User: The target is a ClbS/DfsB family four-helix bundle protein from Candidatus Heimdallarchaeota archaeon.

Target sequence: MNEEISLEKKIDNMKKTTEFLLALDESFTLPNGWKTKDLLLHLWSWDDEFVKICQFKMKDSLDKCEFEFQSMKMEYSEWNDYVLDKMKDITFKEAKVKFKETRQKIIGLFEELIKKPEIVEDEKSSYRTDKILDLWQHDKQHLEAGGAKIEF

Starting minibinder, 92 residues: QKLTARQLRQFIDPQFEFEKFFFGIFNGDADDEDAEERMDDYIERYEELAEEYWDEFFEEIGADDEDAELTPEQLERFREIQRRFNRAFRRR

Co-folded model of the target and the binder:
């Protein structure tokens, strides 16, 4: 991952990938057969877990963060399948709402996190909060694998 | 939507880097002295299976023109290999 860009630029990049994702119609297709709905639910599921990390770190709490992913004791591909099966009956419109709402929340949390260098610049910070702002690159990888052209 | 061998590589190649990224986040708790060993075991397991399942496939489909549109048969073969890889990786 590229560590040479500013924290503010990383947030701007995530806003750009988010706008691109929200503009996709239902037909965007990834090599593994995922359609737009599947991609948005996949990204939403990880965003939802990372919101928990951000909220935990913002509270400066000693309480342990509770992750659904970690509690399920699944491999990553297993978790991804579990999420899509669990959410198989929601509509594309509902998936888009879930993704948008959670993404707006995590972007807001990122904007607060960059004001706390003791958290985001500390390589020993639990849950690697120093690297969480690179998450826009995950969006980028999926978009490009589906043939999207996006510039930063 | 045109899918090509280049796009299949763009899906698979960075997937491992992001799985390492996520693994580090959820398994990098400062209280766990075994975290580095678990990461090394994860990497070894992933790289061994990826070589077994992907190397020959990508040598075949990318040999001539990685920007050519894939046939439905090539896409189905890719997806079958991915399902087999994921099942094998889940075994312990």
């Amino acid at each position: 991952m590229n560590e040479e860009i500013s924290l503010e630029k990383k947030i701007d990049n995530m806003k750009k990938t988010t706008e691109f994702l929200l503009a996709l119609d239902e037909s965007f297709t990834l090599p593994n057969g995922w359609k737009t709905k599947d991609l948005l639910l996949h990204l939403w599921s990880w965003d939802d877990e990372f919101v928990k990390i951000c909220q935990f770190k913002m509270k400066d709490s000693l309480d342990k963060c509770e992750f659904e992913f970690q509690s399920m004791k699944m491999e990553y591909s297993e978790w991804n399948d579990y999420v899509l099966d669990k959410m198989k009956d929601i509509t594309f419109k509902e998936a888009k709402v879930k993704f948008k709402e959670t993404r707006q929340k995590i972007i807001g949390l990122f904007e607060e996190l960059i004001k706390k260098p003791e958290i985001v610049e500390d390589e020993k910070s639990s849950y690697r909060t120093d690297k969480i702002l690179d998450l826009w690159q995950h969006d980028k990888q999926h978009l490009e694998a589906g043939g999207a052209k996006i510039e930063f | 939507q045109k899918l090509t061998a280049r796009q299949l590589r763009q899906f698979i190649d960075p997937q491992f880097e992001f799985e390492k990224f996520f693994f580090g986040i959820f398994n990098g708790d400062a209280d766990d002295e075994d975290a580095e060993e678990r990461m090394d075991d994860y990497i070894e397991r992933y790289e061994e299976l990826a070589e077994e399942y992907w190397d020959e496939f990508f040598e075949e489909i990318g040999a001539d023109d990685e920007d050519a549109e894939l046939t439905p048969e090539q896409l189905e073969r890719f997806r079958e290999i991915q399902r087999r890889f994921n099942r094998a990786f889940r075994r312990r």

How does this design sit on the target?

Model: Every structure and outcome here is computed, and none is measured. The binder's first helix makes most of the contact. Its Phe22 and Phe26 lie against a largely aromatic target patch that includes Trp46 and Phe50, while its Phe11 meets target Pro31 and Asn32. The third helix reaches that same target loop and, farther along, the stretch from target Glu75 to Asp81, which the second helix also touches.

User: What happens with Phe11 to Leu in the first helix and Phe78 to Tyr in the third?

Model: The pair is predicted to be harmful. Leu11 keeps contact with target Gln141 and Ala145 but loses Pro31 and Asn32, while Tyr78 still rests on Pro31. Leucine may cover the target loop less well, though either change could be responsible.

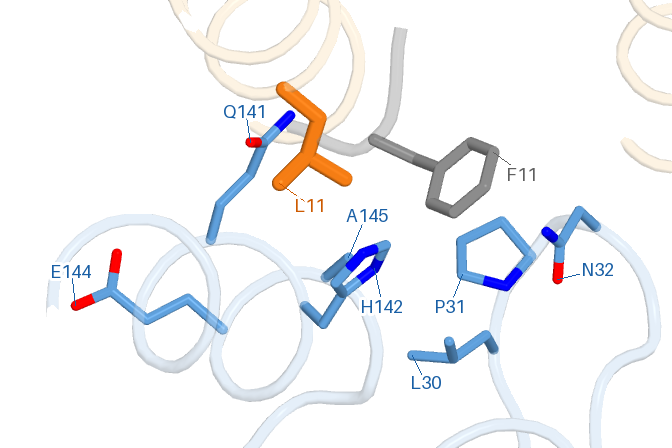
Phe11 to Leu near target Pro31, Asn32 and Ala145, with the old side chain gray, the new one orange and target residues blue. Each close-up shows one of several predicted models, with close polar atoms joined by dashes; only those that persist from model to model count as bonds in the text.

User: And Leu3 to Tyr, in the binder's opening loop?

Model: This is predicted to be helpful. Leucine only grazes the target, whereas tyrosine lies against target Leu30 and Pro31 and hydrogen bonds to Thr29 and the backbones of Thr29 and Leu30. A large ring probably gives better coverage of this loop. This becomes the best design so far, and Tyr3 is carried forward.

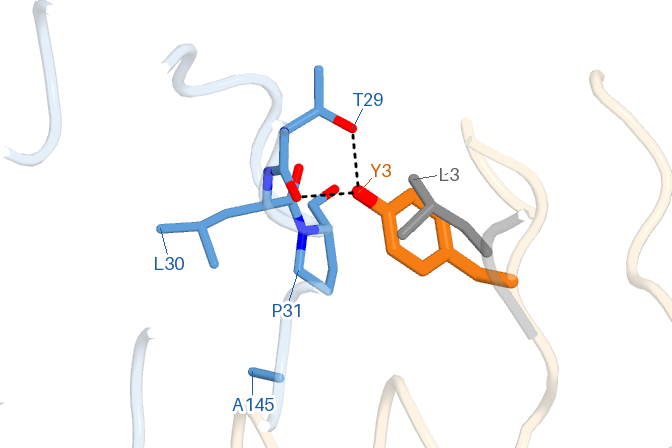
Leu3 to Tyr beside target Thr29, Leu30 and Pro31.

User: What about Phe23 to Met in the first helix?

Model: It is predicted to be harmless, with no gain. The residue trades packing and a backbone hydrogen bond with target Tyr76 for contact with target Phe69, apparently an even exchange. Only helpful changes are kept, so Phe23 stays.

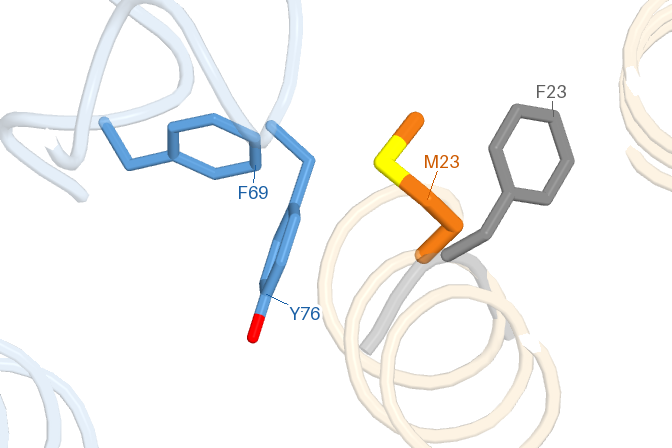
Phe23 to Met with target Phe69 and Tyr76.

User: How does Tyr42 to Lys, in the second helix, fare?

Model: That change is predicted to be harmful. Tyrosine rests against target Tyr76, while lysine finds no lasting contact. Binder Phe18 also shifts from target Gln137 and Gln141 toward Tyr76 and Leu135. A flexible, charged chain seems a poor substitute for the ring.

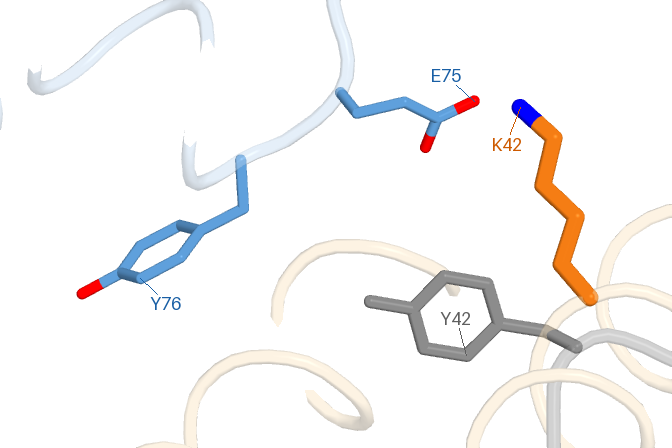
Tyr42 to Lys near target Glu75 and Tyr76.

User: And Gln1 to Asn at the binder's tip, with Tyr42 to Asn?

Model: Together they are predicted to be harmful. Position 1 hardly meets the target either way, but Asn42 loses contact with target Tyr76. Given the lysine result, the missing ring is the likelier cause.

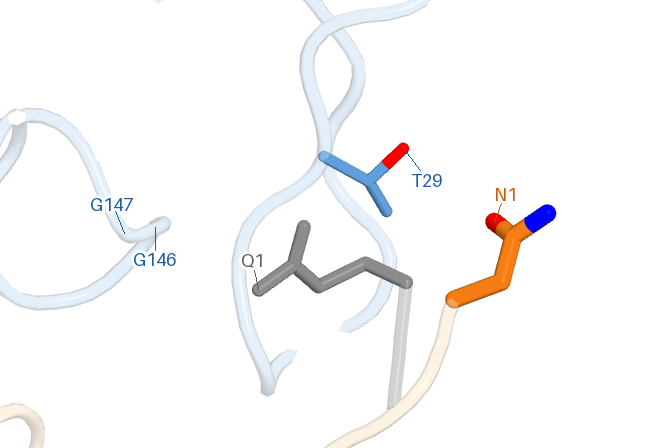
Gln1 to Asn near target Thr29 and Gly146.

User: What does Asn27 to Asp do in the first helix?

Model: The prediction is that it is harmless. Asparagine only brushes target Gln70 and Tyr76, and aspartate makes no stable contact, so there is probably little to lose.

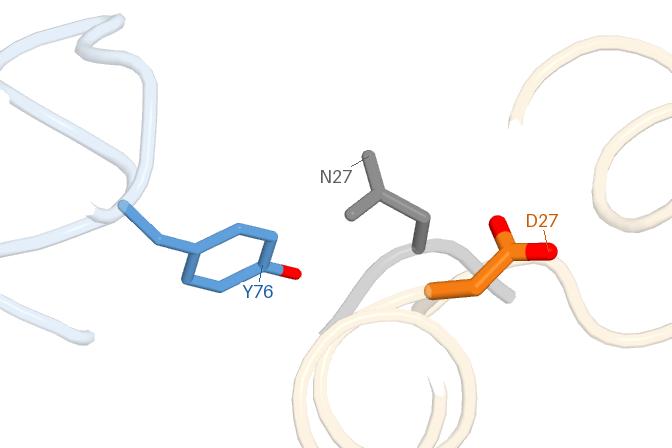
Asn27 to Asp with target Tyr76.

User: What about Tyr3 to Phe, with Phe26 to Met in the first helix?

Model: These are predicted to be harmless, about level with the best design so far. Phe3 loses tyrosine's hydrogen bonds but covers target Thr29, Leu30 and Pro31, suggesting that the ring matters more than the hydroxyl. Met26, still hydrophobic, keeps target Phe67, Phe69 and Gln70 but gives up Trp46, Glu49 and Phe50. The contacts do not explain why that costs so little.

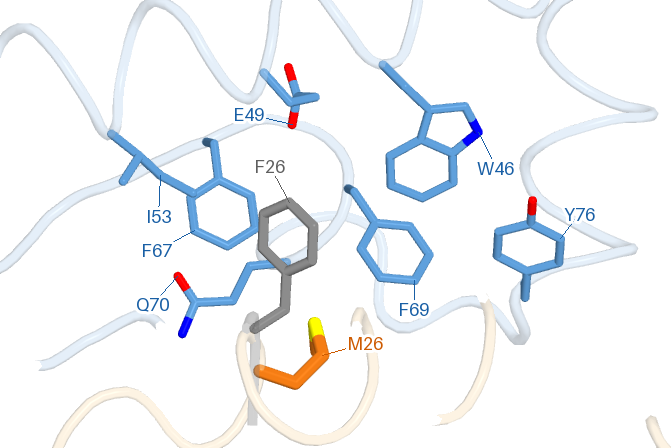
Phe26 to Met among target Trp46, Phe67, Phe69 and Gln70.

User: And Gln1 to Leu, with Arg79 to His in the third helix?

Model: This combination is predicted to be harmful. Leu1 gains contact with target Thr29, and His79 preserves arginine's hydrogen bond to the target Pro31 backbone and its packing against Asn32. Binder Tyr3, however, loses a hydrogen bond to Thr29. That may contribute, but neither change can be singled out.

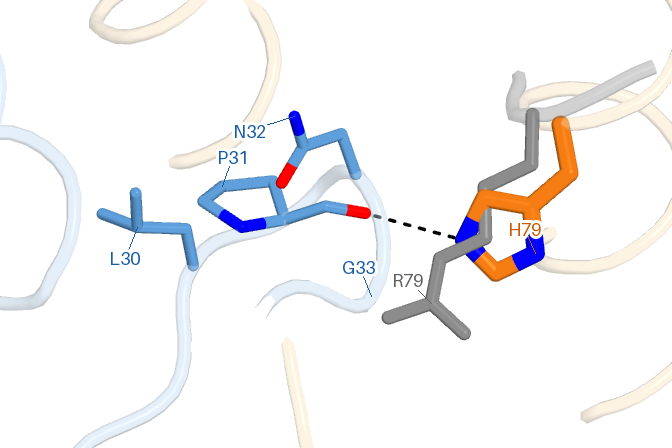
Arg79 to His beside target Pro31 and Asn32.

User: How about Phe11 to Leu, with Ala30 to Leu in the loop after the first helix?

Model: They are predicted to be harmful. Leu11 keeps target Pro31, Asn32 and Ala145, but loses the Leu30 contact and backbone hydrogen bond to Gln141 that Phe11 has in the best design so far. Binder position 30 loses target Lys124. Both designs containing Leu11 fare worse, which suggests a preference for the ring without isolating it.

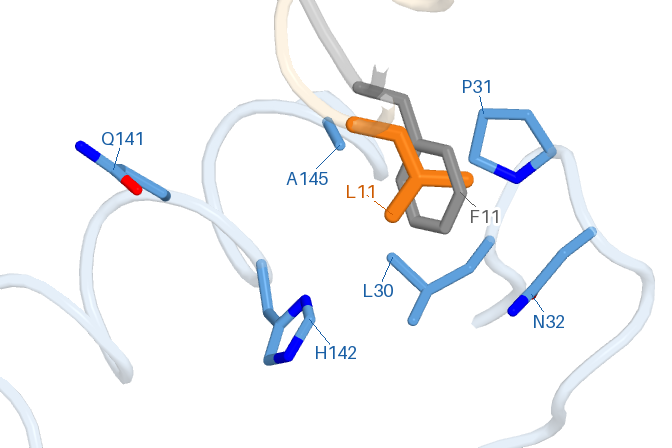
Phe11 to Leu near target Leu30, Pro31, Asn32 and Gln141.

User: What happens with Phe89 to Tyr in the third helix?

Model: Adding that hydroxyl is predicted to be harmful. Phenylalanine lies against target Glu75, while tyrosine scarcely reaches it, and binder Arg45 loses its salt bridge to the same glutamate. The hydroxyl may unsettle the local fit.

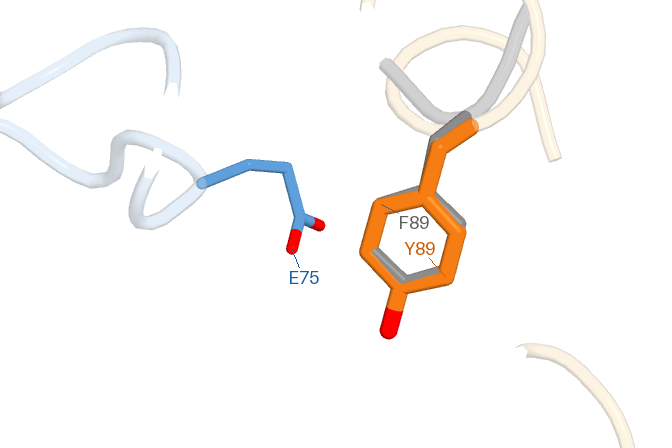
Phe89 to Tyr beside target Glu75.

User: And Tyr3 to Gln, with Phe22 to Ser in the first helix?

Model: The two are predicted to be harmful. Gln3 retains only target Pro31, with no hydrogen bonds. Ser22 touches target Tyr76 but loses Trp46, Phe50, Leu135 and His138. A small polar residue probably leaves this hydrophobic patch underfilled, although both changes remove contacts.

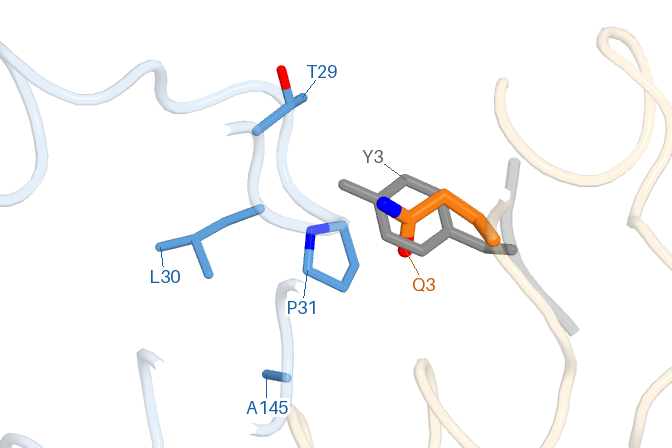
Tyr3 to Gln with target Thr29, Leu30 and Pro31.

User: What about Gly24 to Met in the first helix and Asp31 to Tyr in the following loop?

Model: This pair is predicted to be harmless. Met24 reaches target Arg128 and Lys131, where glycine offers almost nothing, and position 31 still only skims target Lys124. Binder Phe22 and Phe23 lose interactions with target Tyr76, perhaps cancelling the gain.

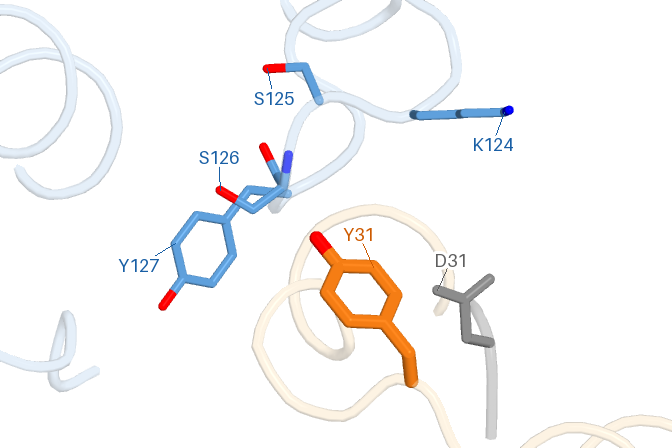
Asp31 to Tyr near target Lys124 through Tyr127, with the old binder laid onto the new pose.

User: How does Arg90 to Tyr, late in the third helix, fare?

Model: It is predicted to be harmful. Tyrosine still lies against target Glu75 and Glu78, but lacks arginine's salt bridge to Asp81 and hydrogen bond to the Ser77 backbone. A positive charge likely suits this acidic stretch better.

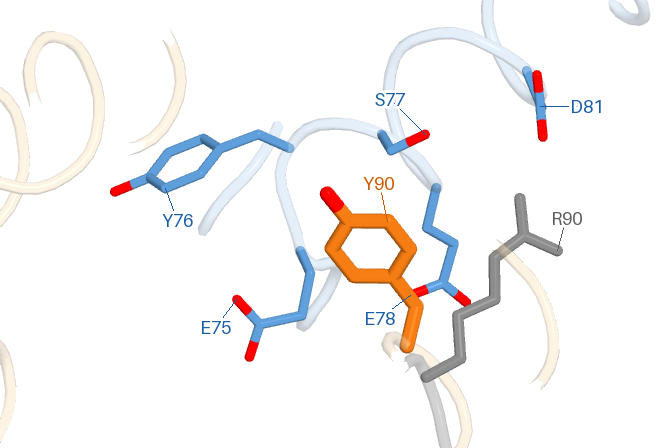
Arg90 to Tyr near target Glu75, Ser77, Glu78 and Asp81.

User: And Phe78 to Leu?

Model: That is predicted to be very harmful. Phenylalanine sits against target Pro31, and aromatic faces often pair well with proline. With leucine, the binder cannot be placed reliably, so its contacts are unknown. The ring may support the interface, the binder's fold or both.

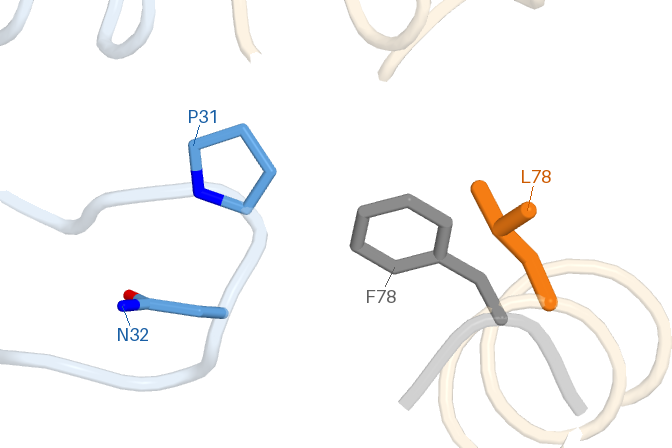
Phe78 to Leu with target Pro31 and Asn32.

User: What about Phe26 to Leu with Arg79 to His?

Model: Together these are predicted to be strongly harmful. Leu26 keeps target Trp46, Phe67 and Phe69 but no longer packs against Glu49, Phe50 or Gln70. Here His79 loses the hydrogen bond to target Pro31 and only grazes the loop. Loosening two separate patches may explain the size of the drop.

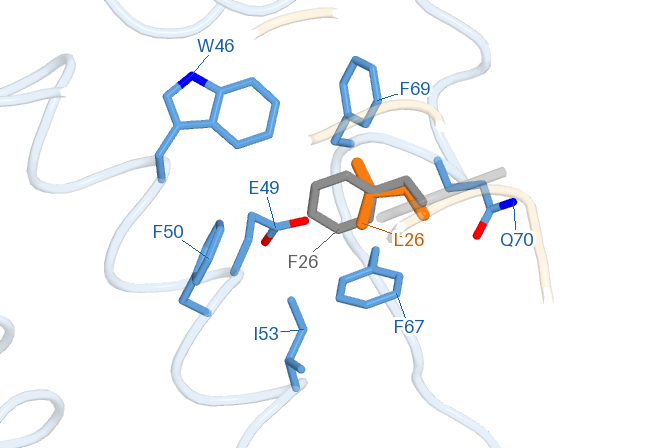
Phe26 to Leu among target Trp46, Phe50, Phe67 and Phe69.

User: What does Arg79 to Met do?

Model: This single change is predicted to be harmful. Methionine cannot replace arginine's hydrogen bond to the target Pro31 backbone, and it hardly meets Asn32. Binder Tyr3 also loses a hydrogen bond to target Thr29, as in both His79 designs, so arginine may help organize this corner.

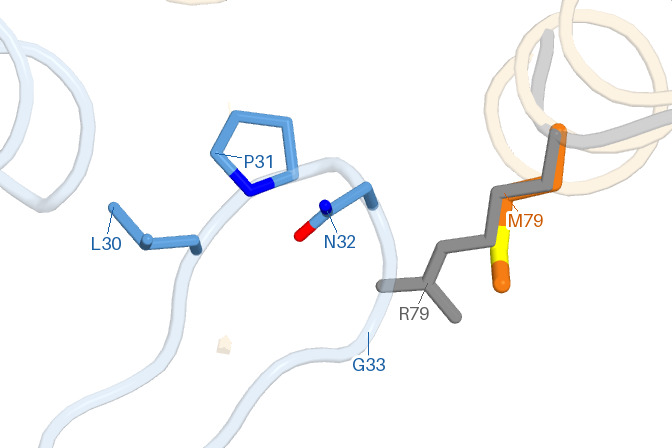
Arg79 to Met beside target Pro31, Asn32 and Gly33.

User: And Gln7 to His with Phe18 to Gln, both in the first helix?

Model: The pair is predicted to be helpful. Position 7 only brushes target Pro31 before and after. Gln18 gives up target Gln137, stays against His138 and Gln141, and adds a hydrogen bond to Gln141. An amide plausibly suits these polar neighbors better than a ring, though neither change is tested alone. Both join Tyr3 in the best design so far.

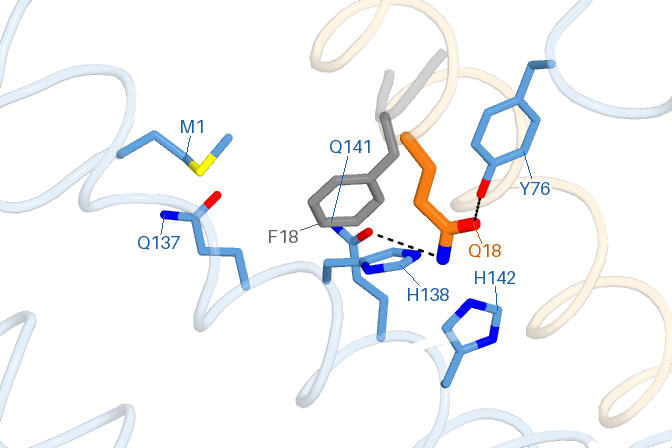
Phe18 to Gln near target Gln137, His138 and Gln141.

User: What about Glu19 to Asn in the first helix?

Model: It is predicted to be harmless, and is not kept. Asparagine largely loses glutamate's contact with target Tyr76, but binder Phe23 and Asn27 gain interactions with that tyrosine, which may compensate.

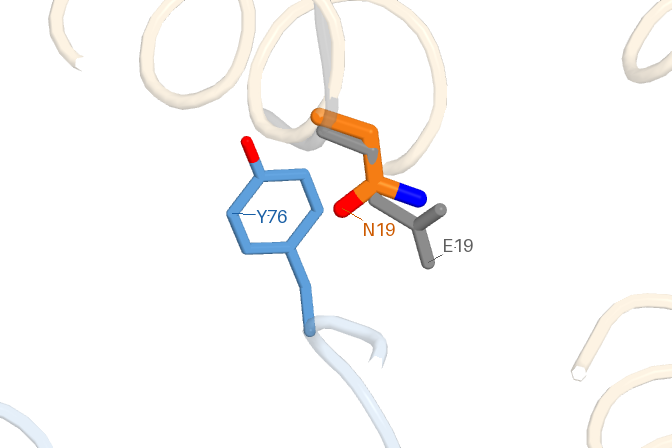
Glu19 to Asn beside target Tyr76.

User: Which design is best overall?

Model: The one combining Leu3 to Tyr, Gln7 to His and Phe18 to Gln. It is predicted to be far better than the start, with a confidently modelled interface.

Final sequence: QKYTARHLRQFIDPQFEQEKFFFGIFNGDADDEDAEERMDDYIERYEELAEEYWDEFFEEIGADDEDAELTPEQLERFREIQRRFNRAFRRR

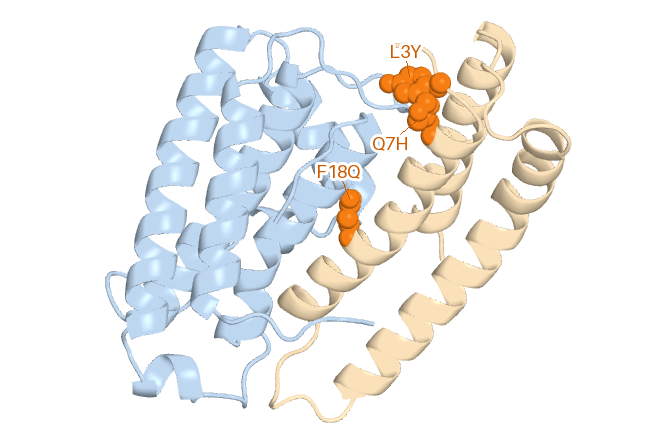
The final complex, with the target pale blue, the binder pale orange and side chains that differ from the start as orange spheres.

User: What does this target want from a binder?

Model: Around the target's Pro31 loop, the predictions favor aromatic rings at binder positions 3 and 78, probably also 11, and arginine at 79. Large hydrophobic residues at binder positions 22 and 26 cover the patch around target Trp46 and Phe50. Polar Gln18, tested only alongside His7, appears to suit target His138 and Gln141. Along the target's acidic stretch, the predictions favor binder Phe89 and a positive Arg90. They also favor keeping Tyr42, although its contact with target Tyr76 is absent from the final interface.

They argue against shrinking the binder's rings at 42 and 78, adding a hydroxyl at 89, or replacing either of those arginines. Leucine at 11 or 26 and serine at 22 also look unfavorable, though only paired changes test them. Binder positions 19, 23, 24, 27 and 31 tolerate the changes tried, with no predicted benefit.